# A minibinder against a gamma-glutamylcyclotransferase family protein

The starting design is a helical minibinder of 64 residues, set against a gamma-glutamylcyclotransferase family protein from Spirosomataceae. All structures and outcomes here are computed, so each verdict reflects a predicted interface and no measured affinity.

Target sequence: MEKLYNLFTYGTLMQGFDNPYARKLRLSANYIGKGYFNGKLFRVEWYPGALYEPDAPTRVHGEIYQLNSLEILNELDEYEDVLEDEAASLYVRKVVPVRCSQELVRDSQEVIIPCWAYLYNQPVTDLPLIENGYFKTTP

Starting binder: GAPTPEDIAEILRIVREARTEPEFAALIRQEFGEEGLDMGYAHQYEVAFRKVQRRREKEEEANQ

This is the structural model for those sequences.
């Protein structure tokens, strides 16, 4: 089976962020474009957390990367505190259908690109919802 | 920008002192203000805090 090299990021790994992991991602992958999945984006203090909810009226916007190698996922899993005990993990890595609005495809439907994404795995009950689905560095 | 060595020392002290997630966030705000740490770096320090918490929980279980 062919492995999945697409990664969707909606938070501190995006191009606007300057940290070692975001820099390594940009050196180890090709930026494909912007996209979104149906879901909810929450603010967790100074970083975001998203839930995938295909029936949600809101969207989570971000960036699509094609990874040069799957080995970087090991480092990103550590960055995202993905644990063997899934219930204890800060984030879990799952495949989501990302919709991409390419300028070059005027007459067709949105392109659906399956991507790895880090989905928030802790309670969101008291967290602020980012209704427009765009995470940014300043409130 | 990247935290200075002095910032890192303060962050690591807070990582070791805080006992809960709300306390960690409050101590960061107290030390660095409401805007806190550079948003690009704050995530890593949250994960560091979580690692320390897991170690403490394991040590407490071993001592019971």
């Amino acid at each position: 089976m062919e492995k999945l090299y697409n990664l969707f990021t909606y938070g501190t790994l995006m191009q606007g962020f300057d940290n070692p992991y975001a820099r390594k991602l940009r050196l180890s992958a090709n930026y494909i474009g912007k996209g979104y999945f149906n879901g909810k984006l929450f603010r967790v203090e100074w970083y975001p957390g998203a839930l995938y909810e295909p029936d949600a009226p809101t969207r989570v916007h971000g960036e699509i990367y094609q990874l040069n190698s799957l080995e970087i996922l090991n480092e990103l899993d550590e960055y995202e505190d993905v644990l063997e005990d899934e219930a204890a993990s800060l984030y879990v890595r799952k495949v989501v259908p990302v919709r991409c609005s390419q300028e070059l495809v005027r007459d067709s439907q949105e392109v659906i690109i399956p991507c790895w994404a880090y989905l928030y795995n802790q309670p969101v009950t008291d967290l602020p919802l980012i209704e427009n689905g765009y995470f940014k560095t300043t409130p | 920008g990247a935290p200075t060595p002095e910032d890192i020392a303060e962050i690591l002290r807070i990582v070791r002192e805080a006992r809960t997630e709300p306390e960690f966030a409050a101590l960061i705000r107290q030390e660095f203000g409401e805007e806190g740490l550079d948003m690009g770096y704050a995530h890593q320090y949250e994960v560091a805090f979580r690692k320390v918490q897991r170690r403490r929980e394991k040590e407490e279980e071993a001592n019971q």

Binder helix 3 lies across a site built largely of loops and short helices. Its early turns meet the target's N19, P20 and the aromatic residues Y21, W46, Y47, Y79 and Y91. Farther along, binder R50, K51 and R54 pair with the target's acidic E78 and D81. Helix 2 sits alongside, against target E45 and W46. This design is the current lead as we begin, and each variant is made from the lead of the moment.

## 1. E46M+R50V+R54V

Binder E46 rests on target Y47, while R50 and R54 both form salt bridges with target D81. Predicted affinity is far lower, and the variant cannot be placed reliably. Losing both charge pairs is a plausible cause, though the three mutations are not separated here.

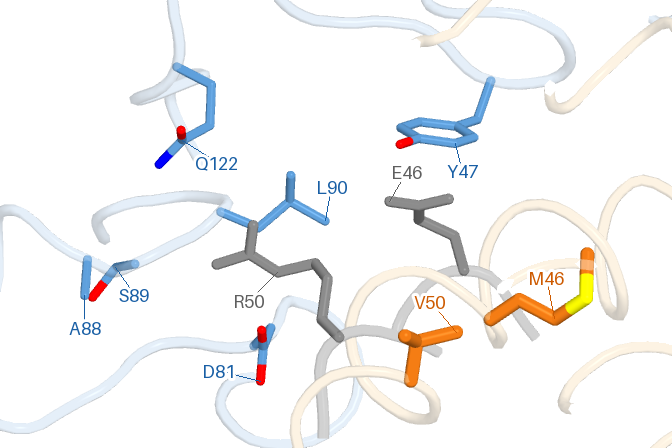
R50V and E46M laid onto the earlier pose, with old side chains gray, new ones orange, and target residues including Y47, D81 and L90 blue. Dashes in these pictures mark polar contacts in a single prediction; the description keeps to bonds found in a majority of the models.

## 2. Q44M

Binder Q44 lies against target Y21 and Y79. With methionine, predicted affinity is higher, and this becomes the current lead. M44 keeps both tyrosines and also reaches target P20. A flexible, nonpolar chain probably suits these ring faces better than an amide does.

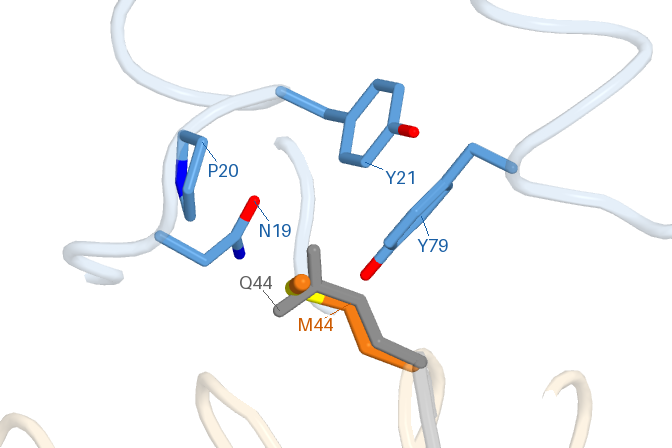
Q44M beside target P20, Y21 and Y79.

## 3. I28M+E35F+A42H

All three binder residues meet target W46: I28 by packing, E35 through a backbone hydrogen bond, and A42 only marginally. The variant has higher predicted affinity, and all three mutations are carried forward.

H42 now packs against W46 and hydrogen-bonds to it, F35 lies on target T138 and P139, and M28 just grazes W46. The backbone of binder G33 and E34 also bonds to W46, while G40 and Y41 lose their bonds to target N19 and D18. This variant alone cannot apportion the credit.

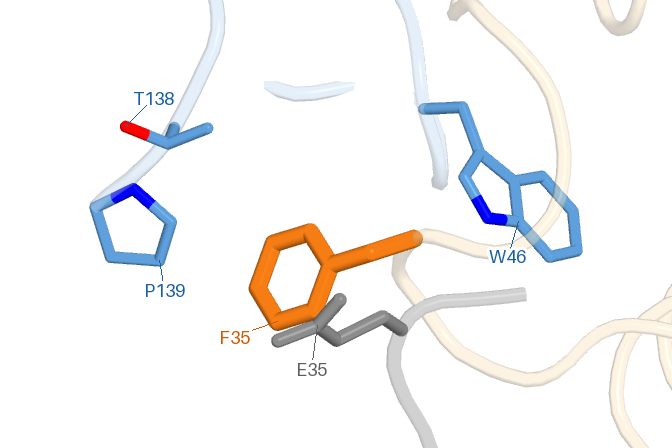
E35F with target W46, T138 and P139.

## 4. H42A

Binder H42, which packs and hydrogen-bonds with target W46, returns to alanine. Predicted affinity falls sharply. Alanine still touches the tryptophan but cannot make the side-chain bond. Because M28 and F35 remain, this isolates the histidine's value in the current lead, probably its combination of a broad ring and a polar contact.

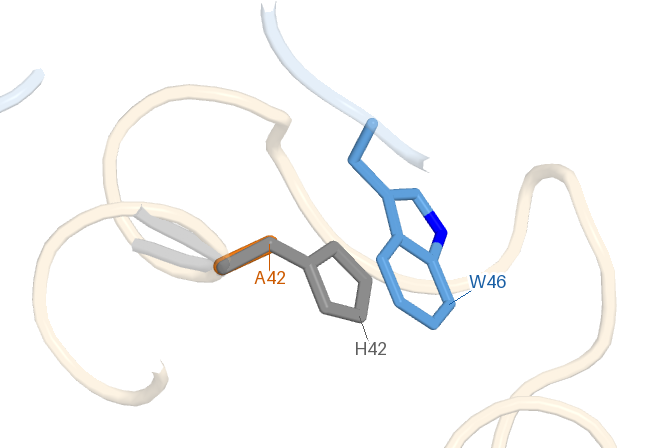
H42A next to target W46.

## 5. V47T

Binder V47 sits against target D81. Threonine gives lower predicted affinity, even though it keeps that contact and adds a hydrogen bond to the backbone of target Y79. The contacts do not explain the loss; perhaps the bond fails to repay the cost of taking a hydroxyl out of water.

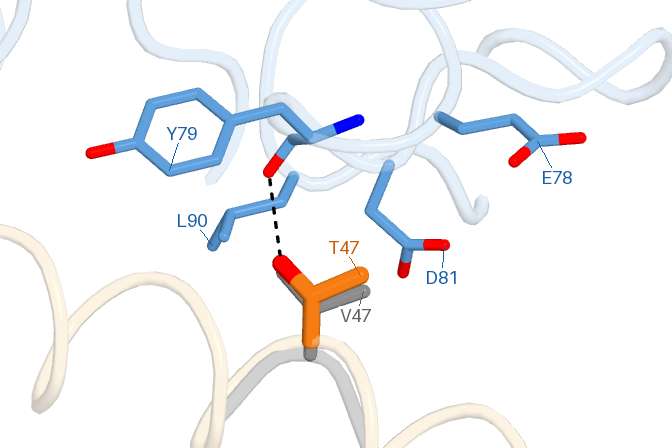
V47T near target Y79, D81 and L90.

## 6. H43K

Binder H43 nestles among target Y47, Y79 and Y91, hydrogen-bonding to E80 and the Y79 backbone. Predicted affinity is essentially unchanged, so the current lead keeps histidine. Lysine touches the same tyrosines, forms a salt bridge with E80 and bonds to Y91, apparently an even trade.

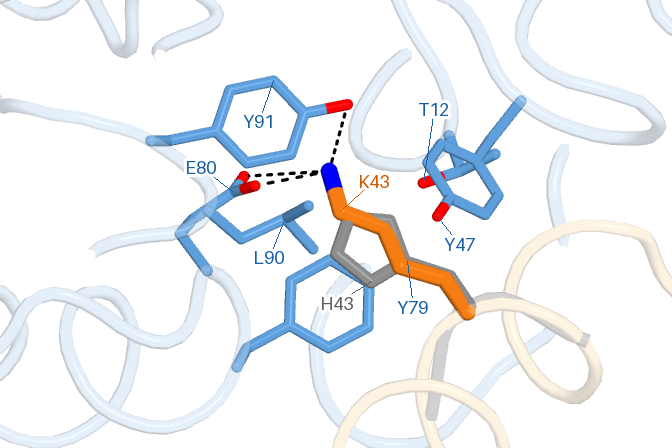
H43K among target Y47, Y79, E80 and Y91.

## 7. F35Y+M39I+M44N

Binder F35 touches target T138 and P139; M39 meets target F17, W46, F135 and T137; and M44 covers target P20, Y21 and Y79. The combination has much lower predicted affinity and no trustworthy binding geometry. Short, polar asparagine may forfeit the packing of M44, but either of the other mutations could contribute.

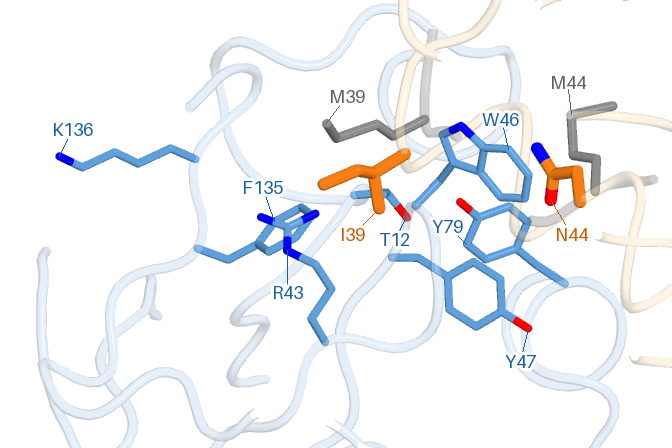
M39I and M44N laid onto the earlier pose, near target W46, Y79 and F135.

## 8. R29L

On helix 2, binder R29 forms a salt bridge with target E45 and leans on W46. Predicted affinity drops with leucine. The tryptophan contact survives, but the salt bridge goes, as does the backbone bond from binder G33 to W46. Packing alone seems not to replace the charge pair.

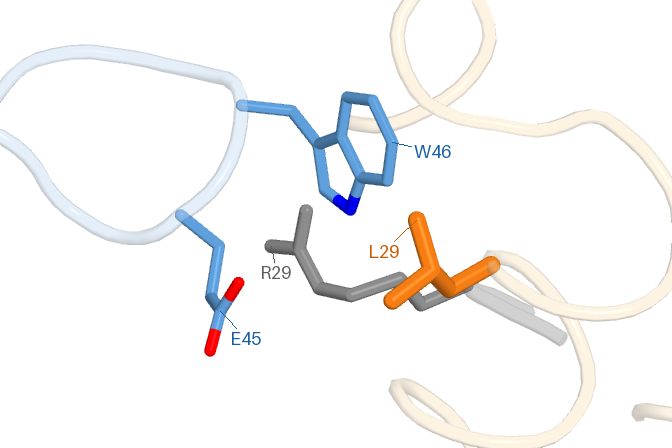
R29L facing target E45 and W46.

## 9. M39P

Binder M39 begins helix 3 and contacts target F17, W46, F135 and T137. Proline raises predicted affinity and joins the current lead. It retains only F17 and W46, and binder E34 loses its backbone bond to W46, so the contacts offer no explanation. Proline is often comfortable in the first turn of a helix, and it may steady the junction with the preceding loop.

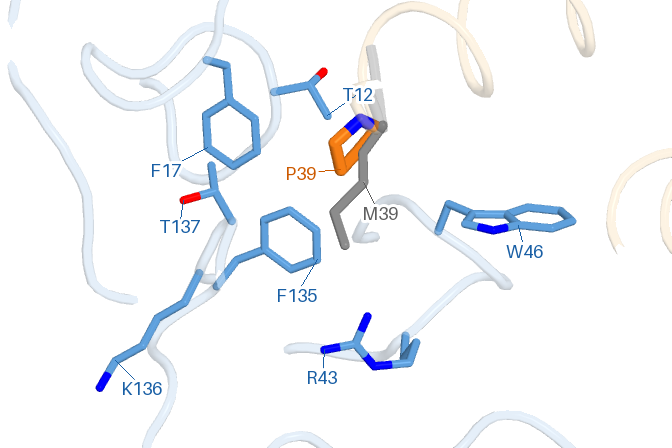
M39P with target F17, W46, F135 and T137.

## 10. P39V

Binder P39 rests on target F17 and W46. Here predicted affinity is lower. Valine keeps both contacts and adds target T12, but binder G33 and H42 lose their hydrogen bonds to W46. Binder D38 also loses its bond to the backbone of target D18 and sits near that residue's like charge. This fits the idea that proline positions its neighbours.

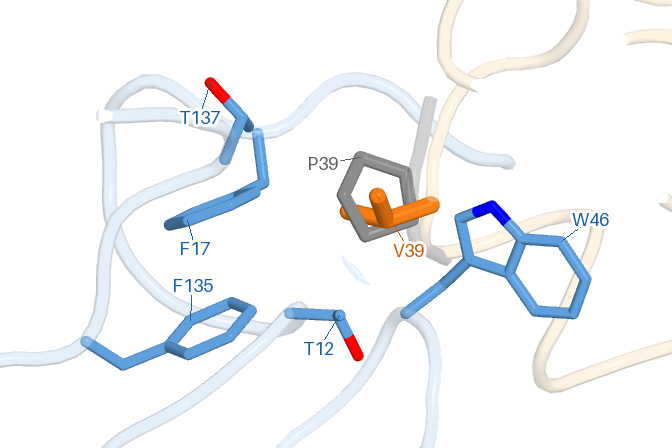
P39V beside target T12, F17 and W46.

## 11. H42R+R50H+K51M

Binder H42 bonds to target W46, R50 engages target D81, A88 and L90, and K51 pairs with target E78. The result is a large loss of predicted affinity. R42 lies on W46 without the hydrogen bond, H50 hardly reaches D81, and M51 finds no lasting partner. Several polar interactions vanish together, so no single mutation can be blamed.

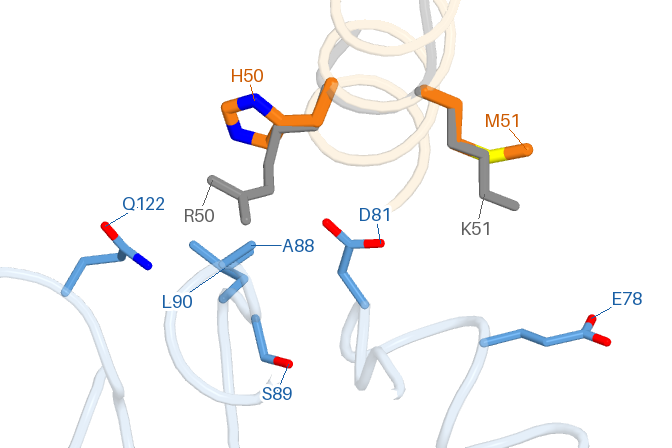
R50H and K51M near target E78, D81, A88 and L90.

## 12. R50G

Binder R50 forms a salt bridge with target D81, hydrogen-bonds to the A88 backbone and lies against L90. Predicted affinity is far lower with glycine, and the binder's placement becomes uncertain. The arginine's combination of charge, reach and packing probably matters, although glycine may also loosen the helix.

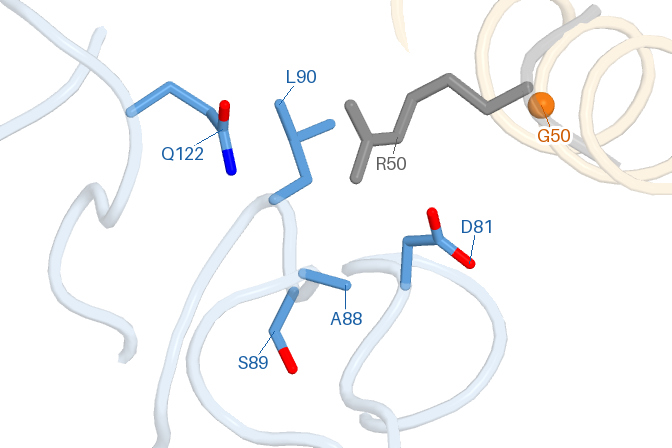
R50G laid onto the earlier pose, with target D81, A88 and L90.

## 13. G40Y+Y41E+R54A

Binder G40 skims target T12, N19 and Y79; Y41 rests on target N19 and P20; and R54 engages target D81 and L83. Predicted affinity falls steeply, leaving no dependable model of the complex. Tyrosine may not fit where glycine was, and the other mutations remove an aromatic ring and a charge pair. Any of these could be responsible.

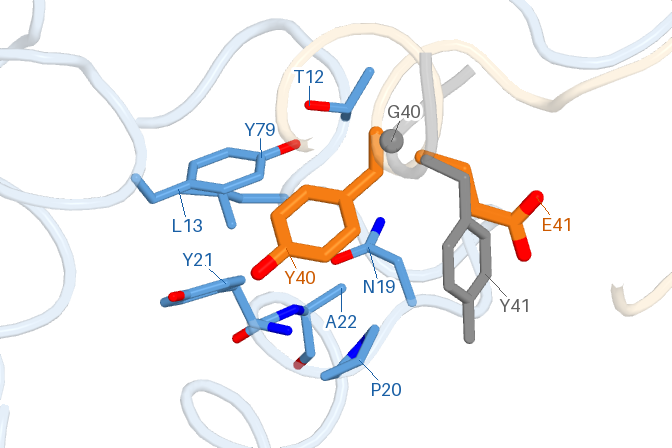
G40Y and Y41E laid onto the earlier pose, near target T12, N19, P20 and Y79.

## 14. E34D

In the binder's loop, E34 makes only glancing contact with target R43 and W46. Predicted affinity stays about level, and E34 is retained. Aspartate also just brushes W46, so shortening this side chain while keeping its charge seems to disturb little.

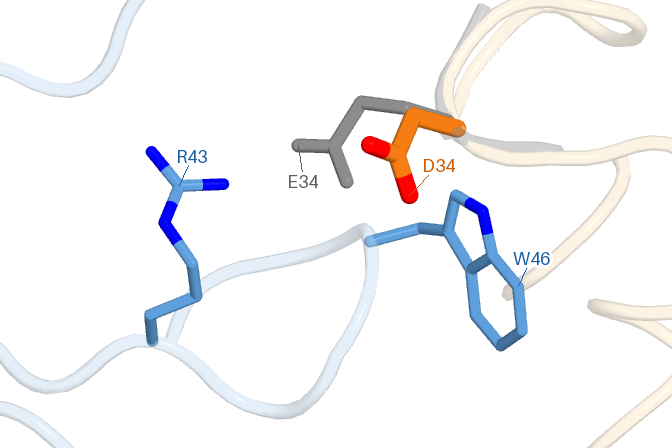
E34D near target R43 and W46.

## 15. M44F

Binder M44 fits against target P20, Y21 and Y79. Phenylalanine makes predicted affinity much lower. It touches both tyrosines but loses P20, which the original glutamine also lacked. Hydrophobicity alone appears insufficient: methionine can probably bend into a space that a rigid ring fits poorly.

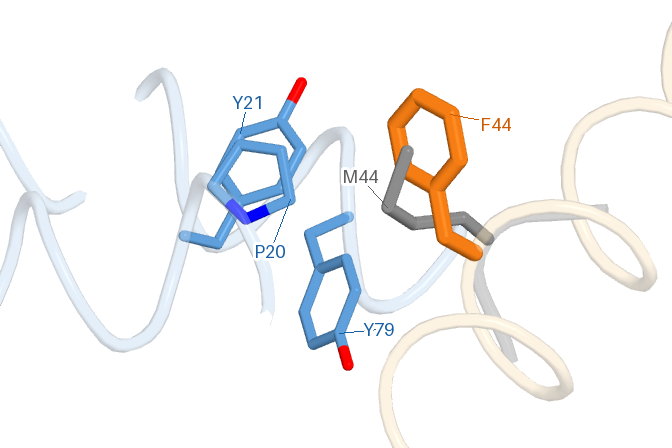
M44F against target P20, Y21 and Y79.

## 16. R54I

Binder R54 pairs with target D81 and lies along L83. This variant comes out lower in predicted affinity. Isoleucine cannot form the salt bridge and scarcely reaches L83, suggesting that length and positive charge are both useful here.

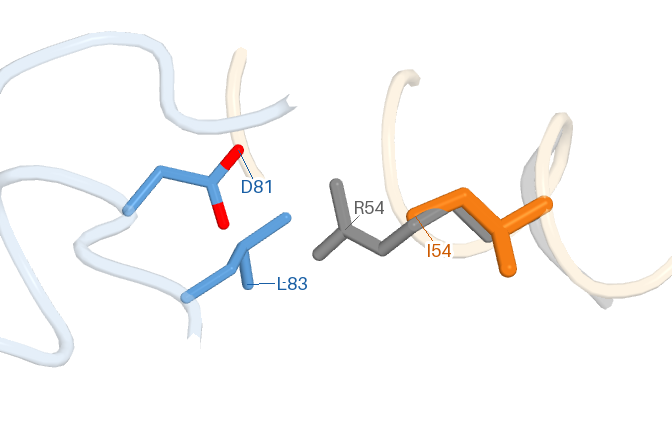
R54I with target D81 and L83.

## 17. E34T+D38K+V47I

Binder E34 grazes target R43 and W46, and V47 touches target D81. Binder D38 packs against target F17 and D18, hydrogen-bonding to N19 and the D18 backbone. Together the mutations lower predicted affinity greatly.

K38 gains a salt bridge with D18 but loses the aspartate's hydrogen bonds. T34 makes a backbone bond to W46, and I47 still touches D81. Meanwhile, W46 loses its bonds to binder G33 and H42 and its packing with P39. The loop may have shifted, though the responsible mutation is not isolated.

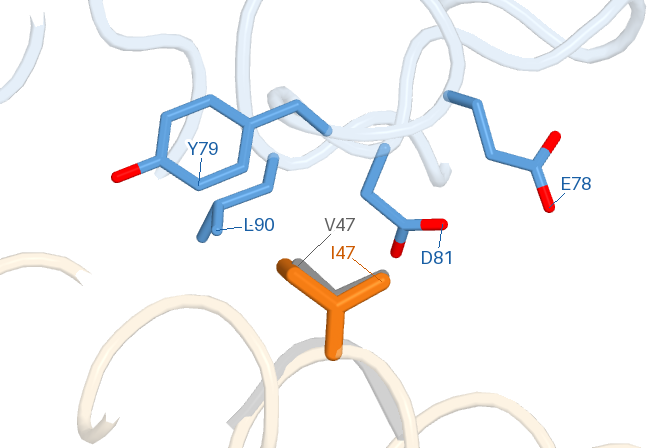
V47I near target E78, Y79, D81 and L90.

## The final design and what the target wants

The best design is variant 9, which carries I28M+E35F+M39P+A42H+Q44M. Its predicted affinity is far higher than that of the starting design, and its interface is modelled with confidence.

Final binder: GAPTPEDIAEILRIVREARTEPEFAALMRQEFGEFGLDPGYHHMYEVAFRKVQRRREKEEEANQ

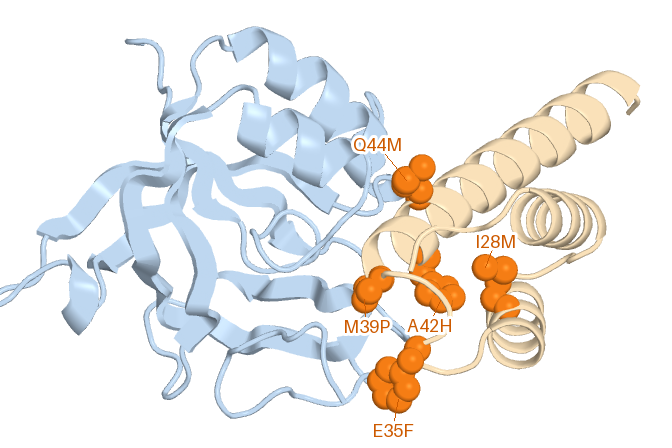
The final complex, with the target pale blue, the binder pale orange, and side chains that differ from the start as orange spheres.

Around target W46, the predictions favor histidine at binder position 42, where it both packs and hydrogen-bonds, and proline at 39 to start the helix. Arginine at 29 supplies a charge partner for target E45. Binder M28 and F35 belong to the best design, but neither is tested alone.

Among the target's tyrosines, the predictions favor flexible, nonpolar methionine at binder position 44. Position 43 accepts histidine or lysine, each of which packs among the rings and reaches target E80. Near target D81, long positive side chains are preferred, with arginine at binder positions 50 and 54, while valine does better than threonine at 47. Peripheral position 34 takes either acidic residue.

The predictions argue against stripping out those arginines, shrinking H42 to alanine, or putting phenylalanine at 44. They also suggest caution with binder D38, G40, Y41 and K51, although these are changed only in combinations. An added hydrogen bond or salt bridge does not ensure higher predicted affinity, particularly when the contacts around target W46 are lost along the way.